Q: The target is ribonuclease VapC from Cytophagales: MKERLFCDTNALIRLLEGDALVSALLAEKRIYISAITEMEMQCKPNIKASERAIIRDLLSYCIIVDLTDAIKDRAIKVRLSTRLKLMDAIVGASAIEAGLPLVTADEKFSSLRGTDVIMLPQR

The starting nanobody, numbered sequentially along its chain, is: QVQLQESGGGLVQPGGSLRLSCIASGRTFGILSMGWFRQVPGKERTFVSGIASSNDREYYVNSVKGRFTISRDRAKNTVYLQMNSLKPEDTAVYYCAALDGAKMKAYWGQGTQVTVSS

The two are predicted to dock like this:
Amino acid sequence: MKERLFCDTNALIRLLEGDALVSALLAEKRIYISAITEMEMQCKPNIKASERAIIRDLLSYCIIVDLTDAIKDRAIKVRLSTRLKLMDAIVGASAIEAGLPLVTADEKFSSLRGTDVIMLPQR
Amino acid sequence: QVQLQESGGGLVQPGGSLRLSCIASGRTFGILSMGWFRQVPGKERTFVSGIASSNDREYYVNSVKGRFTISRDRAKNTVYLQMNSLKPEDTAVYYCAALDGAKMKAYWGQGTQVTVSS
């Protein structure tokens, strides 16, 4: 079985940009994302059809974790115990409830407890 | 399909240098990021260095920064790893990889042995 990792939006953006470190880290892994990330990836104004197709293809390789009642409850606790904004708290809570390490470039996740955080180096 | 062939490994004394080469065959070489990984027996393959497909940005793990240099010759479909100031802990089989980030897929070479020993 492939190793399973949870990613936030910035990790996937780096992947699309051809970041060799992120590409190496995520290669041959089973990638999980929040429904928040699924939406954020597609919210670029004036996106070209070719860009949209690339994003949709990437998302088709990911497992999307929906906002369940358990994740909502966890996200509230995360929001109240950290400085994470609610959308980031949902991403963190989704990783915690899935029992998966979270891959992120956002240092605000360094305060997240309940799962491992794999911090990508700054650009 | 992408096929990769490494060369340049060998036995070297501490403080020495080696240059690894990886020749890629296949028409997708210019659009994939390339990387070097290494593996010590009984452990998982680990990332050493990479070069991004879009802008040739170079990436290194901390333990090799300043000692190793990755480069790419797109005309020859070749990626290089210049390894200087080699240490015994650099001893491993080194693998070249072509990295298809969008599909979360890696294509691997056969590996080349690097041994750093007195």

A: All structures and binding outcomes here are predictions, with no affinity measurements behind them.

Q: What does Y59T do in the binder's CDR2?

A: The tyrosine hydrogen-bonds to target D19 and rests against D19, A20 and L21. With threonine, predicted binding is stronger, making this mutant the current lead. T59 only grazes D19, so the gain may arise elsewhere: binder K103 forms a salt bridge with target D57, and binder F47 and L99 reach target A20.

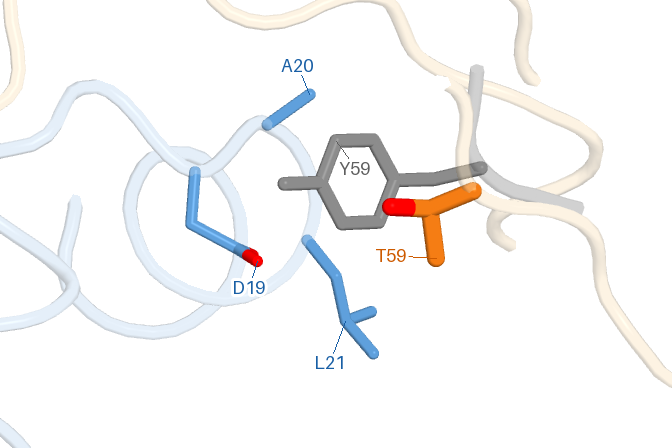
Y59T beside target D19, A20 and L21, with the old side chain gray, the new one orange and target residues blue. Dashes in these pictures mark polar contacts in a single prediction; the text goes by what most predictions agree on, which may be fewer bonds.

Q: What about S54K+M104I+K105F?

A: Binder S54 hydrogen-bonds to the backbone of target E17. In CDR3, M104 touches target I31 and Y61 and pairs backbones with target E28, which also forms a salt bridge with binder K105. Predicted binding is far weaker. No reliable pose emerges, and no single substitution can be blamed.

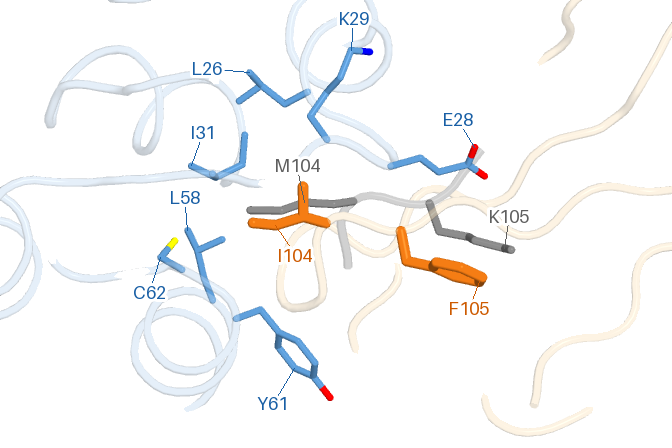
M104I and K105F near target E28, I31 and Y61.

Q: And S33N+G101V?

A: S33, in CDR1, hydrogen-bonds to the backbone of target G18 and touches A20, while G101 in CDR3 skims target L15 and S23. The pair weakens predicted binding. The binder shifts, with N33 bonding to the backbone of target L15 and V101 brushing target L58. Losing the salt bridge to target D57 may contribute.

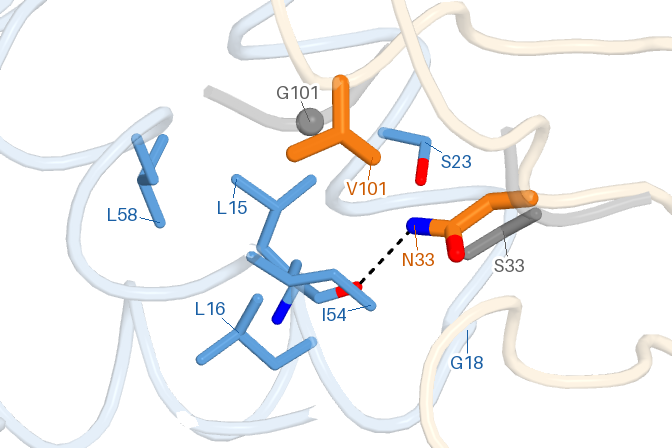
S33N+G101V near target L15, G18 and L58, with the old binder laid onto the new pose.

Q: How does G30N fare?

A: This CDR1 glycine has no steady target contact. Predicted binding comes out weaker. Asparagine makes none either, and although binder S54 loses its hydrogen bond, other contacts appear, leaving the cause unclear.

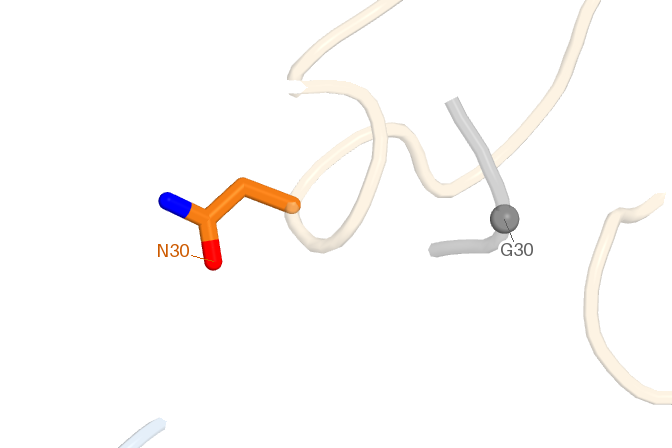
G30N, with the old binder laid onto the new pose and no target residue close enough to draw.

Q: What happens with S33N alone?

A: It replaces the serine that bonds to target G18 and touches A20. Predicted binding is much weaker than the current lead's. Asparagine keeps the G18 bond but leaves A20, and binder S54 loses its bond to target E17. The larger side chain may fit poorly in this setting, though these changes seem modest for such a drop.

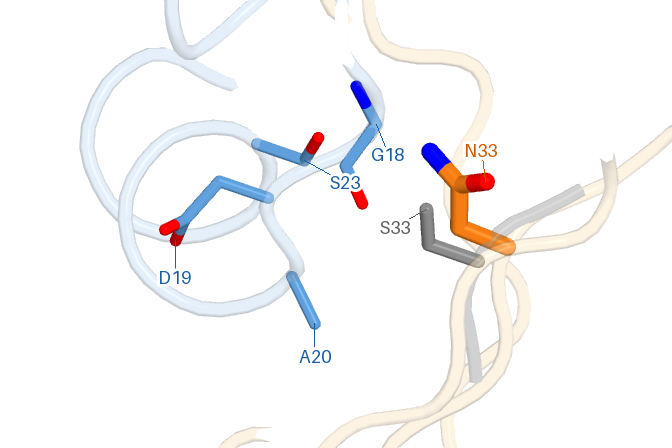
S33N beside target G18, D19, A20 and S23.

Q: What about K103V+M104N in CDR3?

A: K103 supplies the salt bridge to target D57, and M104 contacts target E28, I31 and Y61. The mutant is predicted to bind far more weakly, with no dependable pose. Removing a charge pair or putting a polar amide against a hydrophobic patch could each be costly.

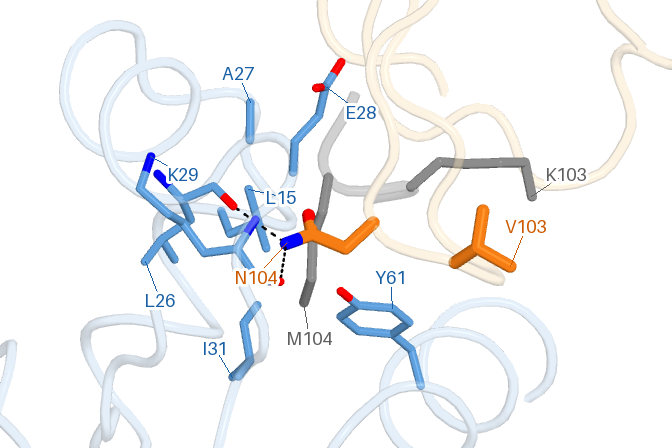
K103V+M104N near target L15, E28, I31 and Y61.

Q: And L32V+T59Y?

A: L32 in CDR1 has no lasting contact, and T59 only grazes target D19. Predicted binding strengthens, and this becomes the current lead. V32 meets target G18, as do binder S33 and A52, while the restored tyrosine again covers target D19, A20 and L21. Only L32V now separates the design from the start, suggesting that the shorter valine helps CDR1 settle against G18.

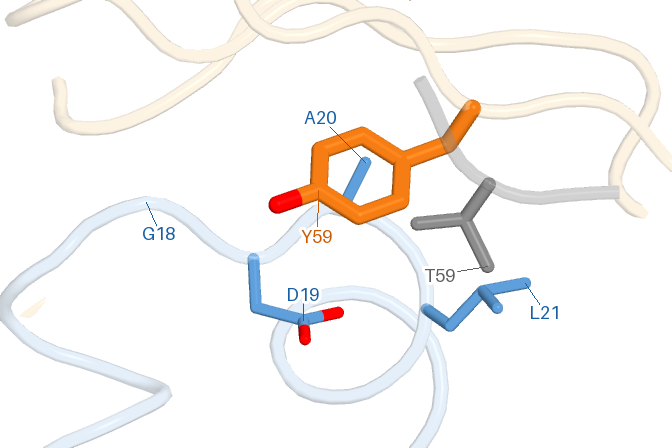
T59Y beside target G18, D19, A20 and L21.

Q: What does I51H do?

A: I51 in CDR2 makes only glancing contact with target A20. Histidine leaves predicted binding far weaker and the pose unresolved. That slight contact hardly explains it; the isoleucine may instead support the nanobody's own fold.

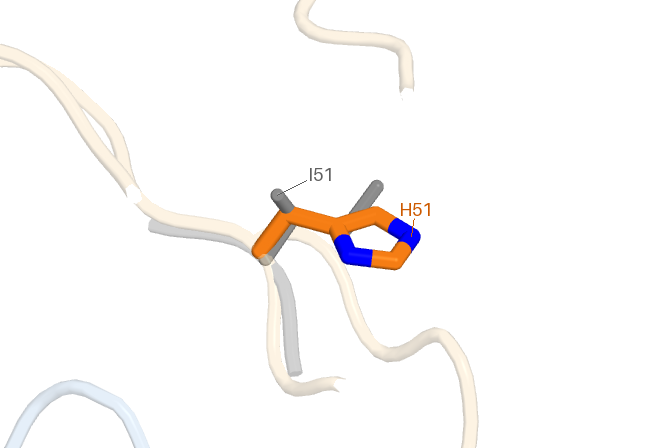
I51H, with no target residue near enough to draw.

Q: How about K103I?

A: In the current lead, binder K103 lies against target Y61. Predicted binding is much weaker with isoleucine, and the binder cannot be placed reliably. As with the earlier valine, a branched hydrophobic side chain may suit this loop position less well than flexible, charged lysine.

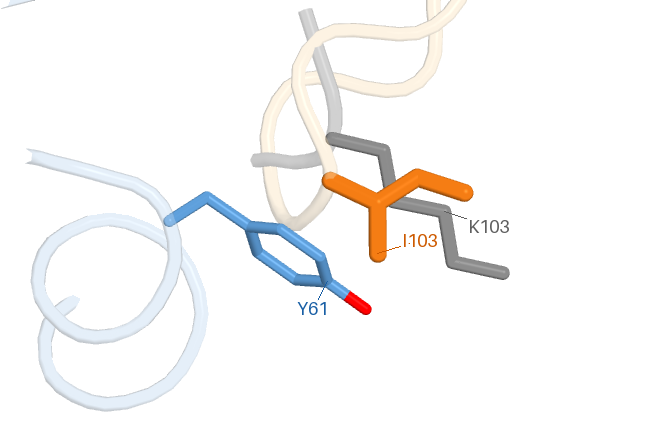
K103I beside target Y61.

Q: And L99F in CDR3?

A: The leucine touches target S23. Phenylalanine gives stronger predicted binding and joins the current lead. Its ring spans target S23, A24 and A27, whose small side chains probably leave room for a broad, flat group.

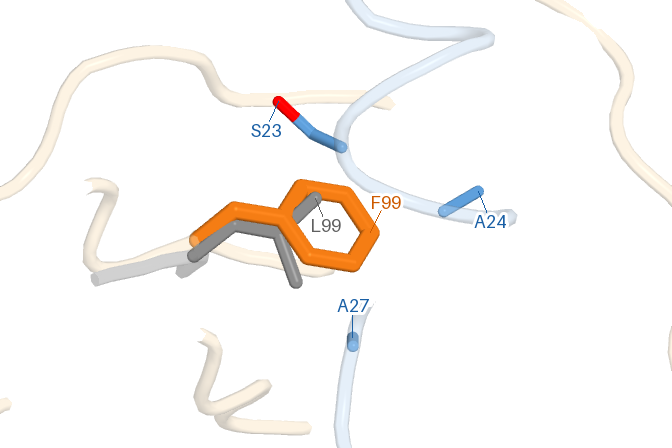
L99F beside target S23, A24 and A27.

Q: What comes of S33K+G101K?

A: Binder S33 now touches target G18 and A20 and hydrogen-bonds to S23, while binder G101 skims target L15, L16 and L58. Predicted binding is far weaker, with no trustworthy pose. Two long, charged side chains may be hard to accommodate on this largely nonpolar surface.

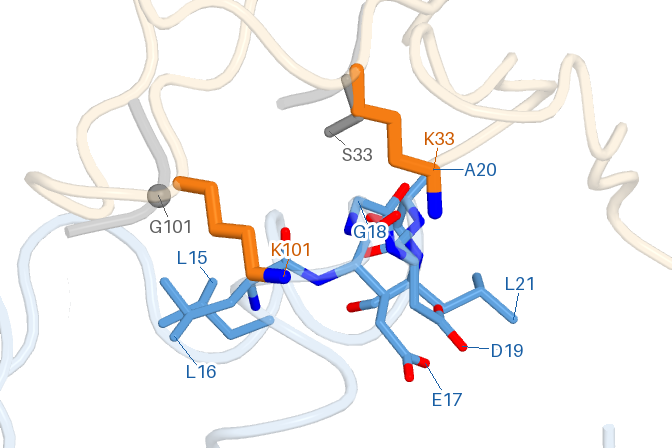
S33K+G101K laid onto the earlier design's pose, near target L15, L16, G18 and A20.

Q: What about S33H+G101K+A106Y?

A: S33 and G101 start with those same contacts, and A106 in CDR3 hydrogen-bonds through its backbone to target E28. The result is weaker predicted binding. H33 retains only target A20, and K101 reaches target I54. Y106 covers target S23, A24 and A27 and bonds to the A24 backbone. Those gains may be outweighed by lost contacts, including binder A102's with target D57 and L58.

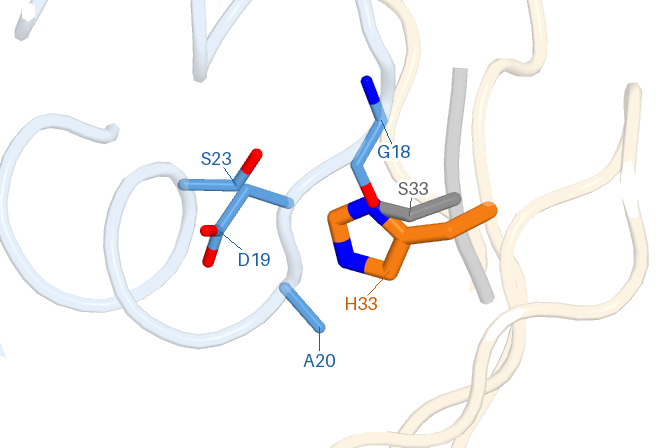
S33H beside target G18, D19, A20 and S23.

Q: And G101K by itself?

A: The glycine sits lightly against target L15, L16 and L58. Lysine makes predicted binding much weaker, and no clear pose forms. A charge among those leucines is probably unfavorable, and the milder loss in the triple mutant suggests that its other substitutions partly compensate.

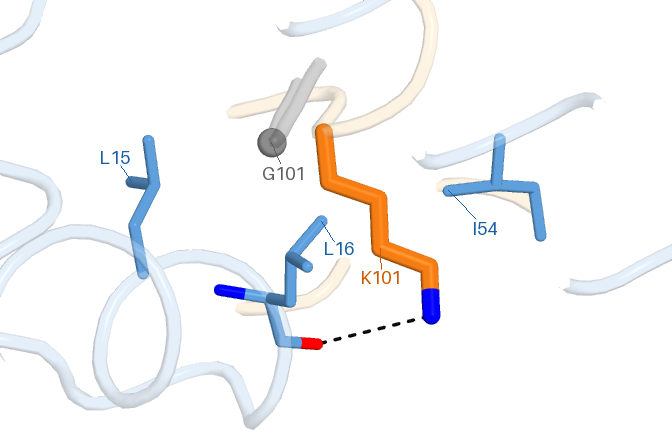
G101K near target L15, L16 and I54.

Q: How does G101V compare?

A: It replaces the same glycine beside the three target leucines. Predicted binding is about unchanged, so the current lead keeps glycine. Valine nestles against all three, but binder F99, A102 and K103 each lose a contact. A small hydrophobic residue seems tolerated here without net benefit.

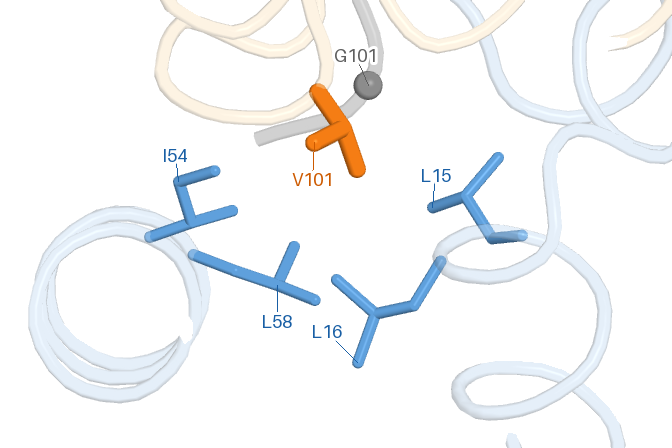
G101V among target L15, L16, I54 and L58.

Q: What does S33Q do?

A: The serine contacts target G18, A20 and S23. With glutamine, predicted binding is far weaker and no pose is convincing. Glutamine can also form hydrogen bonds, but may be too long for this space.

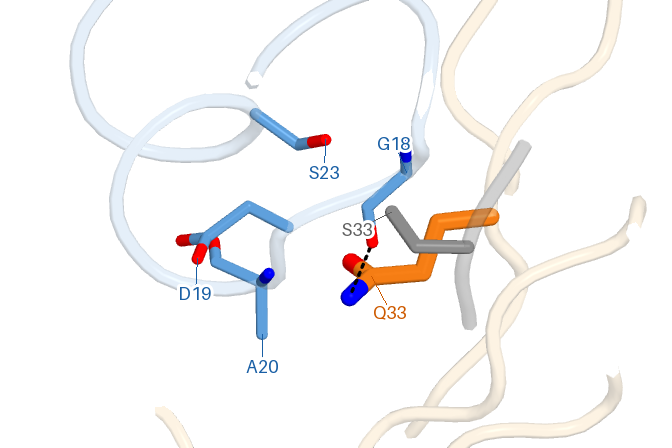
S33Q beside target G18, D19, A20 and S23.

Q: And A102S?

A: This CDR3 alanine rests on target D57 and L58. Predicted binding weakens. Serine only brushes target I54, D57, L58 and Y61, suggesting that its hydroxyl loosens the packing without finding a hydrogen-bond partner.

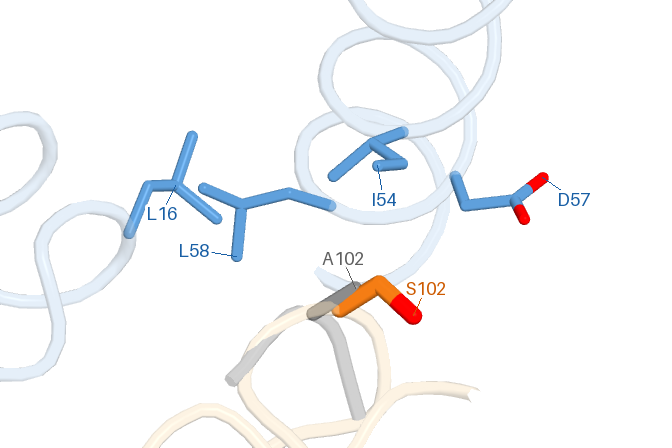
A102S near target L16, I54, D57 and L58.

Q: What about A52H+K105R?

A: A52 in CDR2 sits against target G18, and K105 in CDR3 grazes target A27 and E28. Far weaker binding is predicted, without a settled pose. Histidine may crowd G18, but its effect cannot be separated from the arginine's.

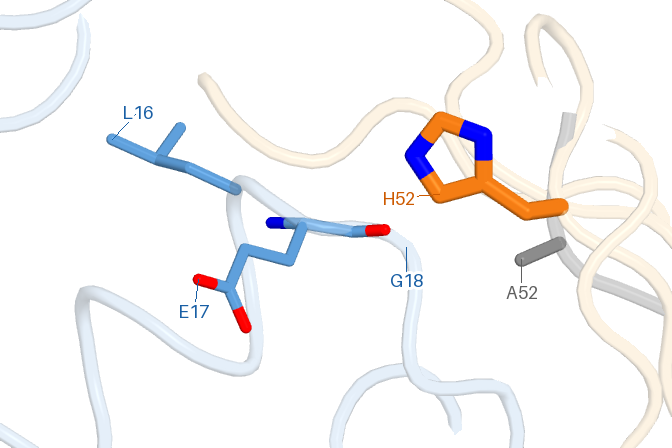
A52H beside target L16, E17 and G18.

Q: And S33N+A102G+A106Y?

A: Binder S33 contacts target G18, A20 and S23, binder A102 rests on target D57 and L58, and binder A106 bonds to target E28. Predicted binding is far stronger, making this the current lead. N33 keeps the serine's contacts and adds a hydrogen bond to the G18 backbone. G102 pairs backbones with target L58, perhaps because losing the methyl group allows a closer approach. Y106 covers target S23, A24 and A27, hydrogen-bonding to the S23 side chain and the backbones of S23 and A24. Binder F29 also gains contact with target S50 and I54.

No substitution can take sole credit. S33N alone greatly weakens predicted binding in an earlier lead, so its fit probably depends on its neighbors.

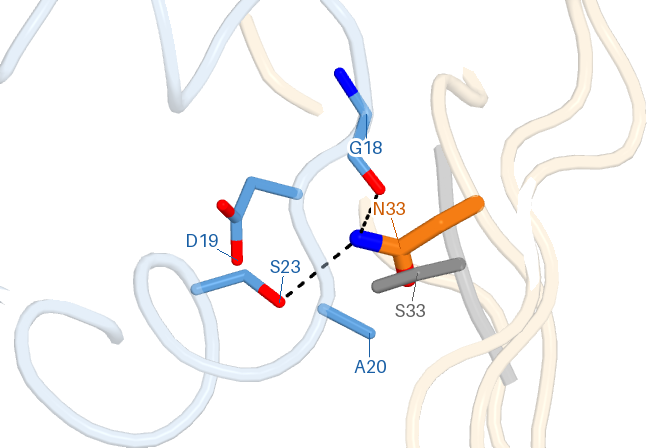
S33N beside target G18, D19, A20 and S23.

Q: Which design comes out best overall?

A: The one carrying L32V+S33N+L99F+A102G+A106Y, which has a confidently modelled interface and far stronger predicted binding than the start: QVQLQESGGGLVQPGGSLRLSCIASGRTFGIVNMGWFRQVPGKERTFVSGIASSNDREYYVNSVKGRFTISRDRAKNTVYLQMNSLKPEDTAVYYCAAFDGGKMKYYWGQGTQVTVSS

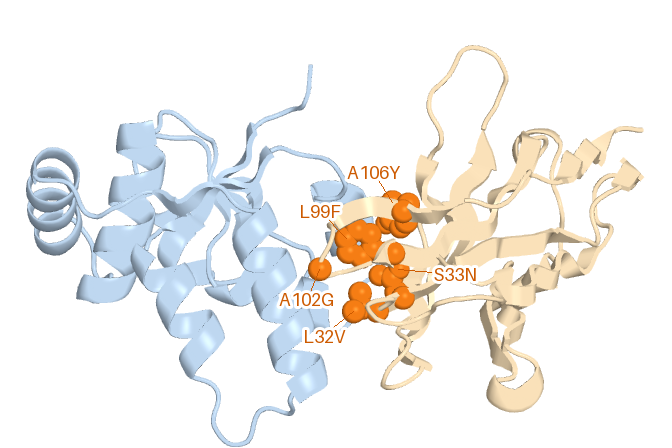
The whole final complex, with the target pale blue, the binder pale orange and side chains that differ from the start as orange spheres.

Q: What does this target want from a binder?

A: The predictions favor aromatic rings at binder positions 99 and 106 over target S23 and A27, with tyrosine at 106 adding hydrogen bonds. They favor compact residues around target G18: valine at 32, alanine at 52, and serine at 33, or asparagine when G102 and Y106 accompany it. Binder F47 and Y59 cover target A20 and L21, although threonine also serves at 59 in an earlier lead.

In CDR3, the best model places hydrophobic M104 against target L15, L26, I31, L58 and Y61, while the backbones of binder G102 and M104 bond to target L58 and E28, respectively. The predictions also favor keeping binder I51, K103 and G30, with glycine or valine at 101. They argue against long or bulky side chains at 33, lysine at 101 and serine at 102, and both mutants that replace M104 alongside other substitutions fare poorly.